Designing a minibinder against a fungal peptidyl-tRNA hydrolase

The most distinctive residue of this site is a phenylalanine one step from the target's C-terminus, with binder side chains gathered around its ring. The target is peptidyl-tRNA hydrolase from Wallemia mellicola, and the binder is a helical protein of 70 residues. The structures are modeled rather than measured, so every effect on binding is a prediction.

Target sequence: MSNNRPLIQIILRRDLLDLHSWTFGMLAAQTAHAATAVIQETHSDPLTQEYVSPDNLDKMRKTVLQTPDGESLVRLYQDILPLGKAKLWIEQPENIPTAIAIAPNKSKKIKDLLRHNGCVFF

Starting binder: QLDLANLTRAERDYLLAEYRRIIANSEPGSPEYNDAMRAIATIVYFSDDDEEPETEDALFDQEILSRYIQ

Structure prediction before any mutation:
């Protein structure tokens, strides 16, 4: 681990933009949903407490990476769970997966998993 | 389908140079400019090197990555 601060990785489906004509605002909402939910679900974790601490509120950092489609997104989510906590956002009423937010972390194992899966920036 | 996250050092150096050239020769905001920006950010993010950037090119790449870690 080379950095001292926890980071949230968000992973978003590229096909929502490219094939299903989702707008920037719709995609931005998915990232916000997933990040908000994962922070609340992990509120008792020390790394989440550090991430949202008063000293870090103006310094919170996230990445937004992509997978090609819903199947790859869900598969990645399942691979993350042995390594850390994450939220898979399911958009309603369509009942489709849209985004992952990985709880605040400093995990080289999670970063290596994302690298192995070929995740590129959105 | 090029795997930008899993490059050897030689592949990384070559591709970074190529993407910098694309950025220099394309219209800001064009698809090829944007693809090159994302490629540089992805390559740098997944590099395992902890060395501080020492060259003008390395500083340029790091500045691009900083736009994607928000």
């Amino acid at each position: 681990m080379s950095n001292n601060r926890p980071l949230i990785q968000i992973i978003l489906r590229r096909d929502l933009l490219d094939l299903h004509s989702w707008t920037f605002g719709m995609l931005a909402a998915q990232t916000a949903h997933a990040a908000t939910a994962v922070i609340q679900e992990t509120h008792s974790d020390p790394l989440t407490q550090e991430y949202v601490s008063p000293d870090n509120l103006d310094k919170m950092r996230k990445t937004v990476l992509q997978t090609p489609d819903g199947e790859s997104l869900v598969r990645l989510y399942q691979d993350i769970l042995p390594l850390g906590k994450a939220k898979l956002w399911i958009e309603q009423p369509e009942n489709i997966p849209t985004a992952i937010a990985i709880a605040p972390n400093k995990s080289k194992k999670i970063k290596d998993l994302l690298r192995h899966n070929g995740c590129v920036f959105f | 389908q090029l795997d930008l996250a899993n490059l050897t050092r030689a592949e990384r150096d070559y591709l970074l140079a190529e993407y910098r050239r694309i950025i220099a020769n394309s219209e800001p905001g064009s698809p090829e400019y944007n693809d090159a920006m994302r490629a540089i950010a992805t390559i740098v993010y997944f590099s395992d090197d902890d060395e501080e950037p020492e060259t003008e090119d390395a500083l340029f790449d790091q500045e691009i990555l900083s736009r994607y870690i928000q």

That phenylalanine is target F121. At the start, the binder meets it with A41, T42 and Y45 from helix 2, and L65 and Y68 from helix 3. Binder F46 lies against a target helix carrying K111, L114 and R115, while A5 and N6 reach R115 from the N-terminal loop. The binder's tail meets a target strand at R61, K62 and T63.

The first design makes the change Y45F in helix 2, which I'd call neutral for predicted binding. The phenylalanine keeps the tyrosine's contacts with target T63, K111 and F121 and its backbone hydrogen bond to K111, and also touches target L7. The hydroxyl seems to contribute little in this setting, and the starting binder remains the running best.

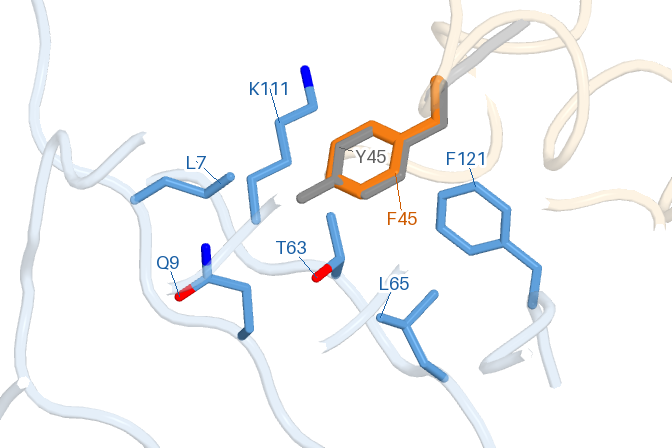
Y45F near target L7, T63, K111 and F121, with the old side chain in gray, the new one in orange and target residues in blue. The close-ups each come from a single predicted structure, whose polar contacts are dashed; the text follows the consensus of the predictions, so the two can differ.

What A5P produces, in the N-terminal loop, is tighter predicted binding. The alanine touches only target R115, whereas the proline also lies against G118 and V120. Its ring offers a compact nonpolar surface and restricts the backbone, so it probably both fills this spot and steadies the loop. A5P is carried forward.

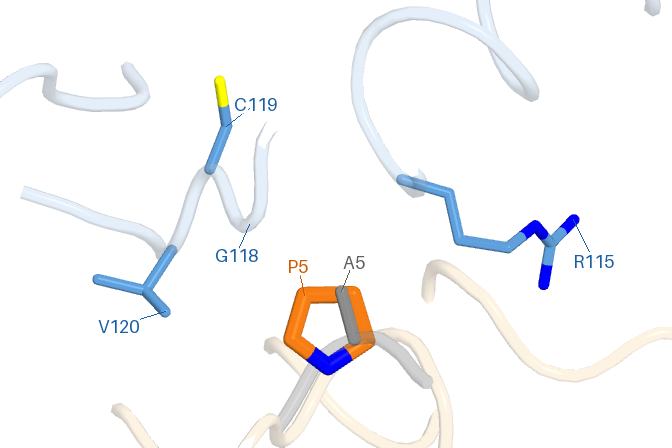
A5P beside target R115, G118 and V120.

Basically, P5L together with L65E in helix 3 pushes predicted binding downward. The leucine at 5 keeps target R115 but loses G118 and V120, and the glutamate at 65 gives up the contact with target F121. Binder N6 and D48 also lose their hold on R115. Either a looser loop or a charge in place of a nonpolar contact could be responsible, and both changes are dropped.

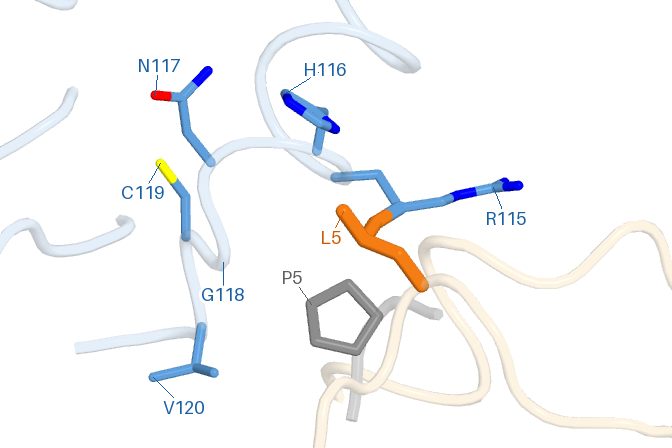
P5L with target residues R115 through V120.

In silico, the affinity of the S47D variant is on par with the running best. This position is in the loop after helix 2, and neither serine nor aspartate makes a lasting contact with the target. The new charge appears to have no partner there, and the serine stays.

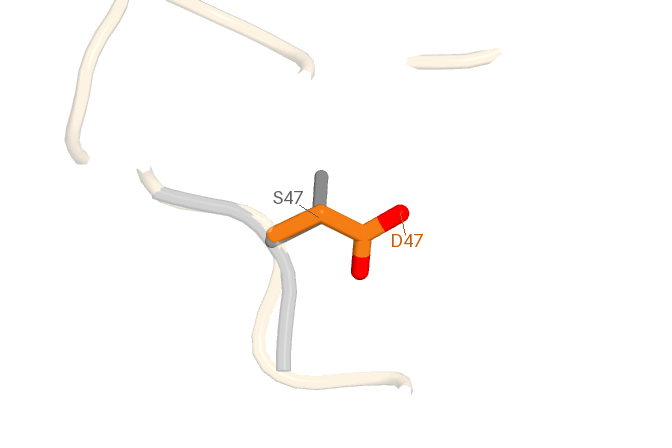
S47D, with no target residue close enough to be drawn.

In the variant with P5Q and F46L, predicted recognition of the target is poorer than in the running best. The glutamine trades the proline's contacts for target H116, and binder N6 and D48 again let go of R115. In helix 2, the leucine keeps the phenylalanine's contacts and adds target L65. Binder L2, L4 and R38 also find new contacts. I suspect the rearranged loop, but the two changes can't be separated, and neither is kept.

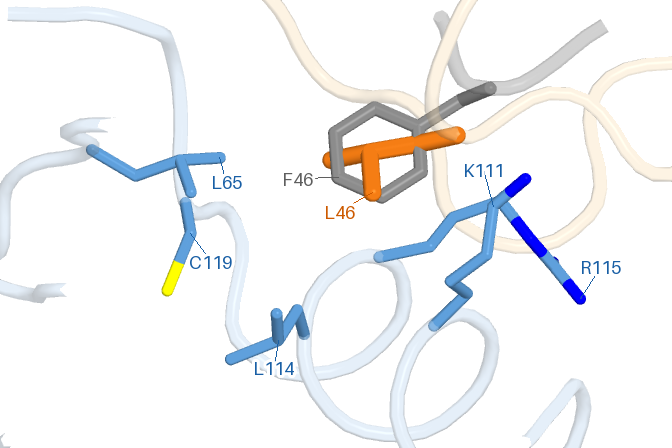
F46L among target L65, K111, L114 and R115.

I'd call D48W, in the loop after helix 2, neutral for modeled binding. The aspartate forms a salt bridge with target R115, while the tryptophan only grazes target N3 and K111, and binder F46 loses a backbone hydrogen bond to R115. Salt bridges at an interface's rim often add little because water competes for both charges, which may explain the tolerance. D48 stays.

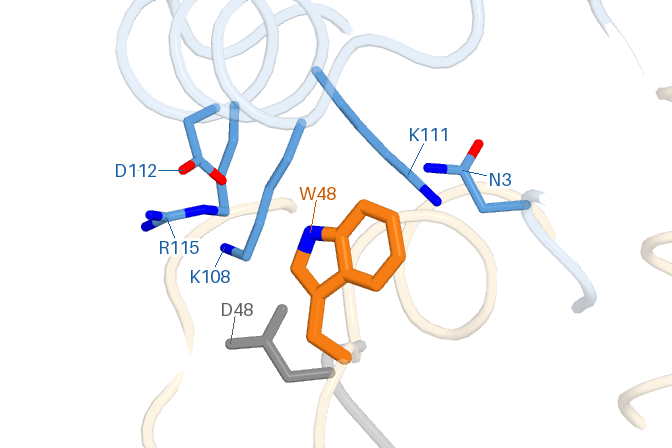
D48W near target N3, K111 and R115.

What Y68M produces in helix 3 is essentially unaltered predicted binding. Methionine rests against target F121 as tyrosine does, and binder R38 now touches that ring too. The backbone hydrogen bond with target K62 passes from binder Q70 to I69. A flexible nonpolar side chain can apparently stand in for the aromatic one, but the running best is unchanged.

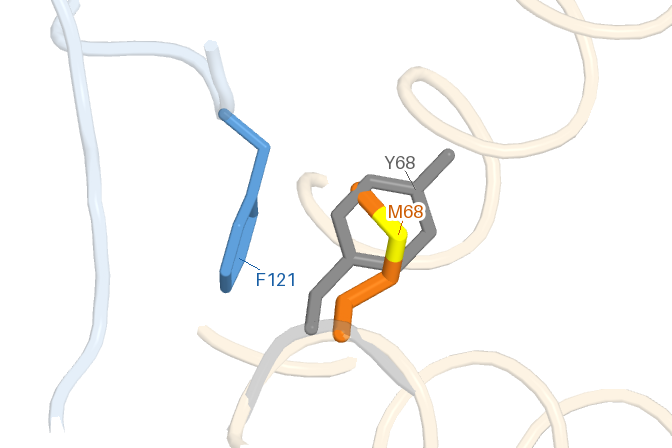
Y68M next to target F121.

Basically, A41F in helix 2 pushes predicted binding sharply downward. Both alanine and phenylalanine touch target F121, so the contacts alone don't explain the drop. My inference is that there is too little room for a ring where a methyl group already reaches the target. The change is discarded.

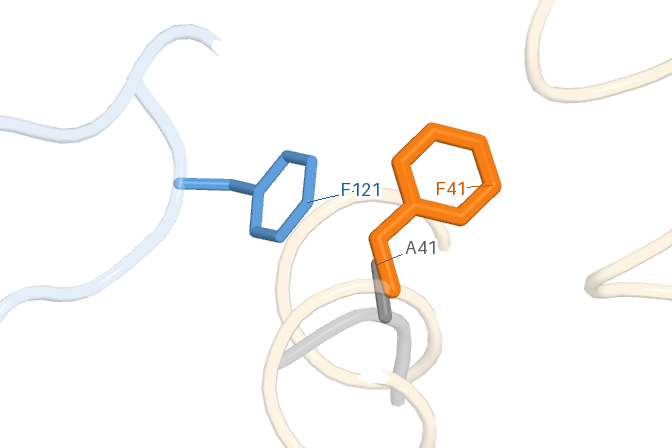
A41F against target F121.

In silico, the A41I variant's affinity declines relative to the running best, though less steeply. Isoleucine still touches target F121, but binder L65 and Y68 come away from it, and Q70 loses its backbone hydrogen bond with target K62. It looks as though the extra bulk keeps helix 3 from settling onto the target. The alanine stays.

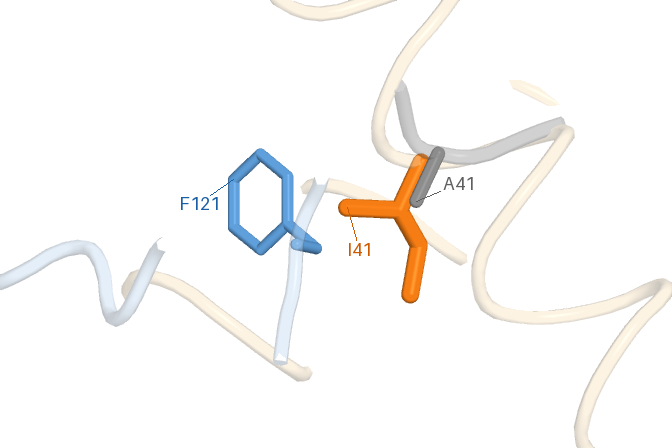
A41I against target F121.

In the variant with A41G and Y68F, predicted recognition of the target is improved over the running best. The glycine only brushes target F121, while F68 keeps its contact with that ring and adds a backbone hydrogen bond to target T63. Binder F46 gains target L65, and Y45 and I69 lose T63. Removing the methyl may let the binder settle differently around F121, consistent with the cost of bulk at 41, but neither change is tested alone. Both are carried forward.

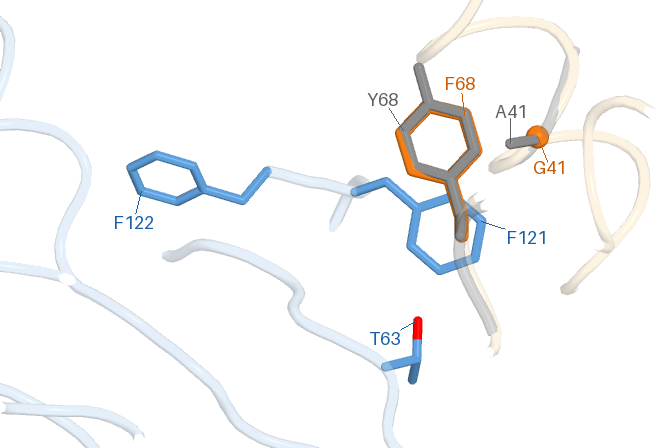
Y68F and A41G with target T63, F121 and F122.

I'd call F68A combined with Q70A, at the binder's C-terminus, a loser for predicted binding. A68 still touches target F121 but lacks the backbone hydrogen bond to T63. A70 makes only glancing contact with target M60, R61 and K62, without the bond to K62. Binder Y45 and I69 regain T63, while F46 loses target L65. Since the lost bonds belong to the backbone, the side chains probably help position the tail. Neither change is kept.

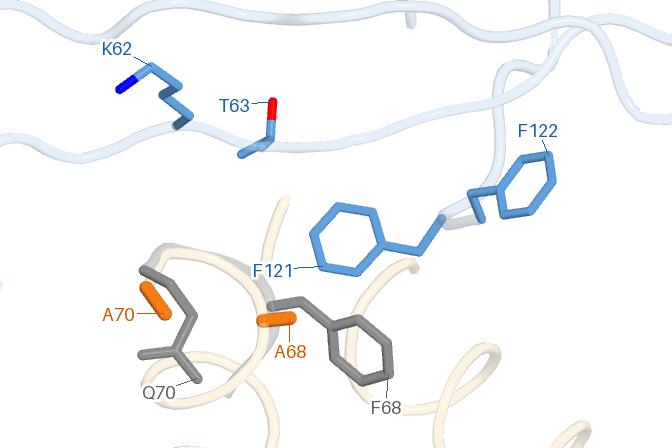
F68A and Q70A near target K62, T63 and F121.

What D13K produces in helix 1 is no real shift in computed binding. Neither the aspartate nor the lysine holds a contact with the target, so the charge reversal is presumably too remote to matter. The running best keeps D13.

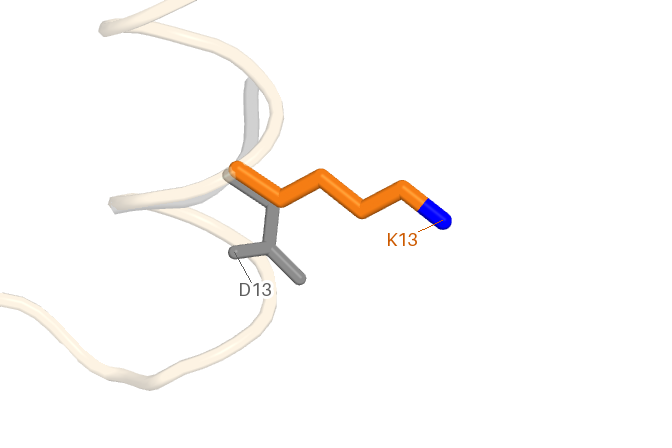
D13K, with no target residue near enough to appear.

Basically, P5W with Q70F pushes predicted binding far downward. The tryptophan lies against target R115 and H116 but misses G118 and V120, and binder N6 loses both its contact and its hydrogen bond with R115. F70 preserves the backbone bond with target K62. The visible losses point to the N-terminal loop, though a share for Q70F can't be excluded. Both changes are dropped.

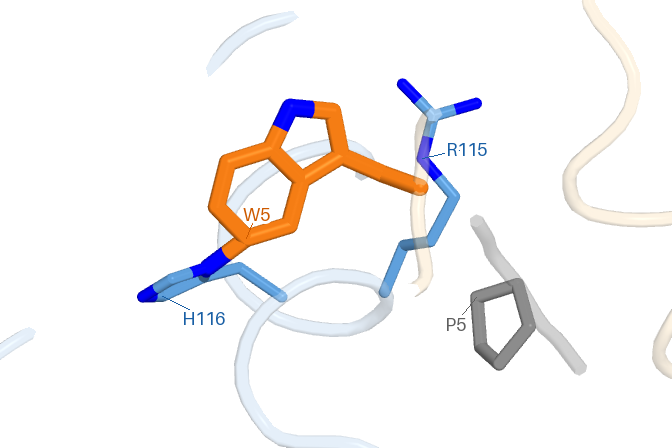
P5W beside target R115 and H116, with the old binder laid onto the new pose.

In silico, the F46Y variant's affinity improves over the running best. The ring stays against target K111, L114 and R115, giving up target L65 and the backbone hydrogen bond to R115. In exchange, the tyrosine hydrogen bonds to the backbone of target C119, and binder N6 gains a further bond to R115. The hydroxyl seems to find a polar partner while the ring keeps most of its packing. F46Y is carried forward.

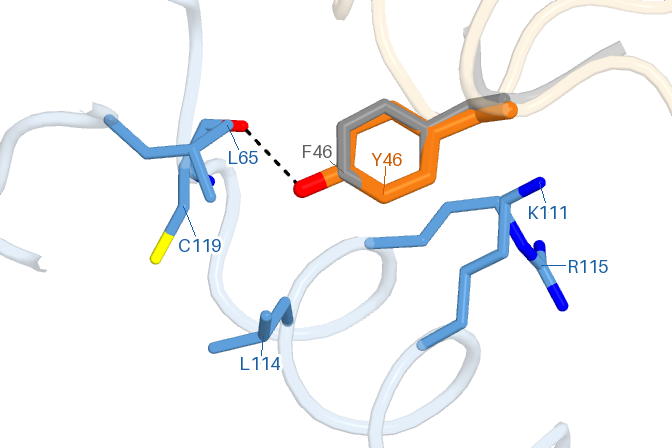
F46Y among target K111, L114, R115 and C119.

In the variant with F68Y and I69F, predicted recognition of the target is poorer than in the running best. Y68 keeps the same contacts with target T63 and F121. In the tail, F69 leaves target R61, the isoleucine's partner, for L7 and T63, and binder R38 gains a hydrogen bond to the backbone of target F122. The larger residue at 69 may fit less well, or the hydroxyl at 68 may be unwelcome, but the contacts don't settle it. Neither change is kept.

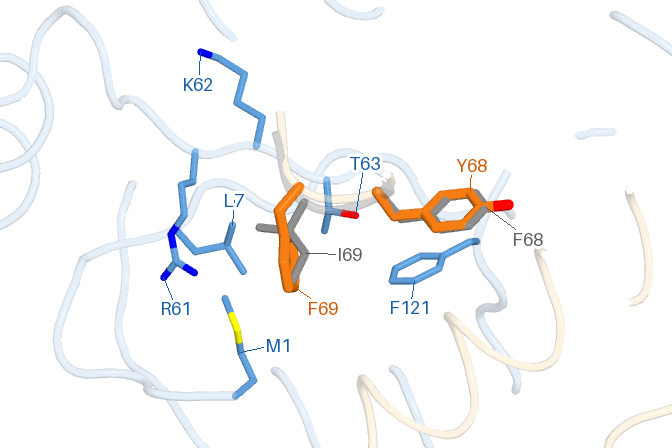
I69F and F68Y near target L7, R61, T63 and F121.

I'd call Y45F, made on the present running best, a loser for predicted binding. Here the tyrosine hydrogen bonds to target Q9, a bond absent from the starting binder. Phenylalanine can't make it, although it keeps K111 and F121 and adds L7 and T63. The N-terminal loop shifts too, with P5 leaving its usual partners for target H116 and binder L4 touching G118. The hydroxyl probably matters once it has a partner, which would explain why the same change was neutral earlier. Y45 stays.

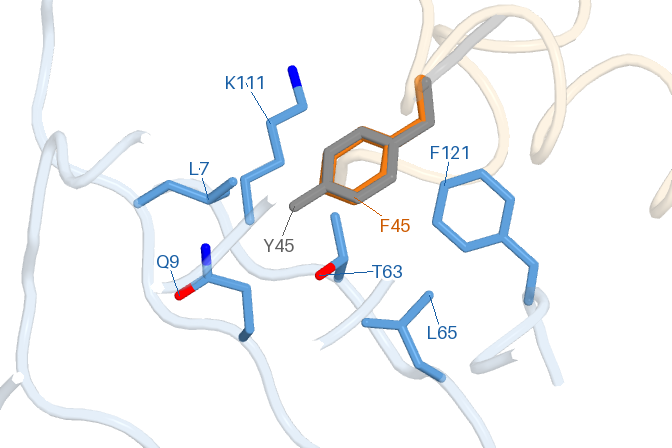
Y45F near target L7, Q9, T63, K111 and F121.

The best design overall carries A5P, A41G, F46Y and Y68F. It is predicted to bind far better than the starting binder, and its interface is modeled with confidence.

Final binder: QLDLPNLTRAERDYLLAEYRRIIANSEPGSPEYNDAMRAIGTIVYYSDDDEEPETEDALFDQEILSRFIQ

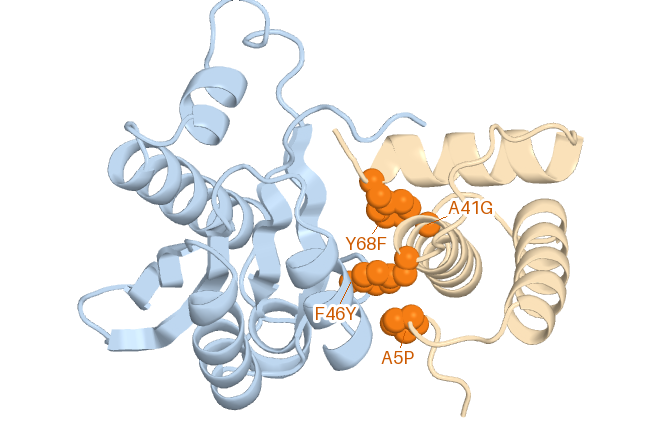
The final complex, with the target in pale blue, the binder in pale orange and the side chains that differ from the start as orange spheres.

The predictions favor a binder that surrounds target F121 without crowding it. That means a very small residue at binder position 41 and nonpolar contacts from L65 and F68, with glycine at 41 and phenylalanine at 68 supported only as a pair. Helix 2 does best with tyrosines at 45 and 46, whose rings lie against the target while their hydroxyls can reach target Q9 and the C119 backbone. Binder T42, never varied, hydrogen bonds to the F121 backbone. Proline is favored at 5, resting on target R115, G118 and V120, with N6 bonded to R115. The tail of F68, I69 and Q70 holds the target strand largely through backbone hydrogen bonds.

The clearest things to avoid are bulk at 41 and removal of the Y45 hydroxyl once it reaches target Q9. Replacing P5, putting a charge at 65 and trimming or enlarging the tail residues also look unfavorable, although those changes all come in pairs. The changes tried at binder positions 13, 47 and 48 make little difference to predicted binding.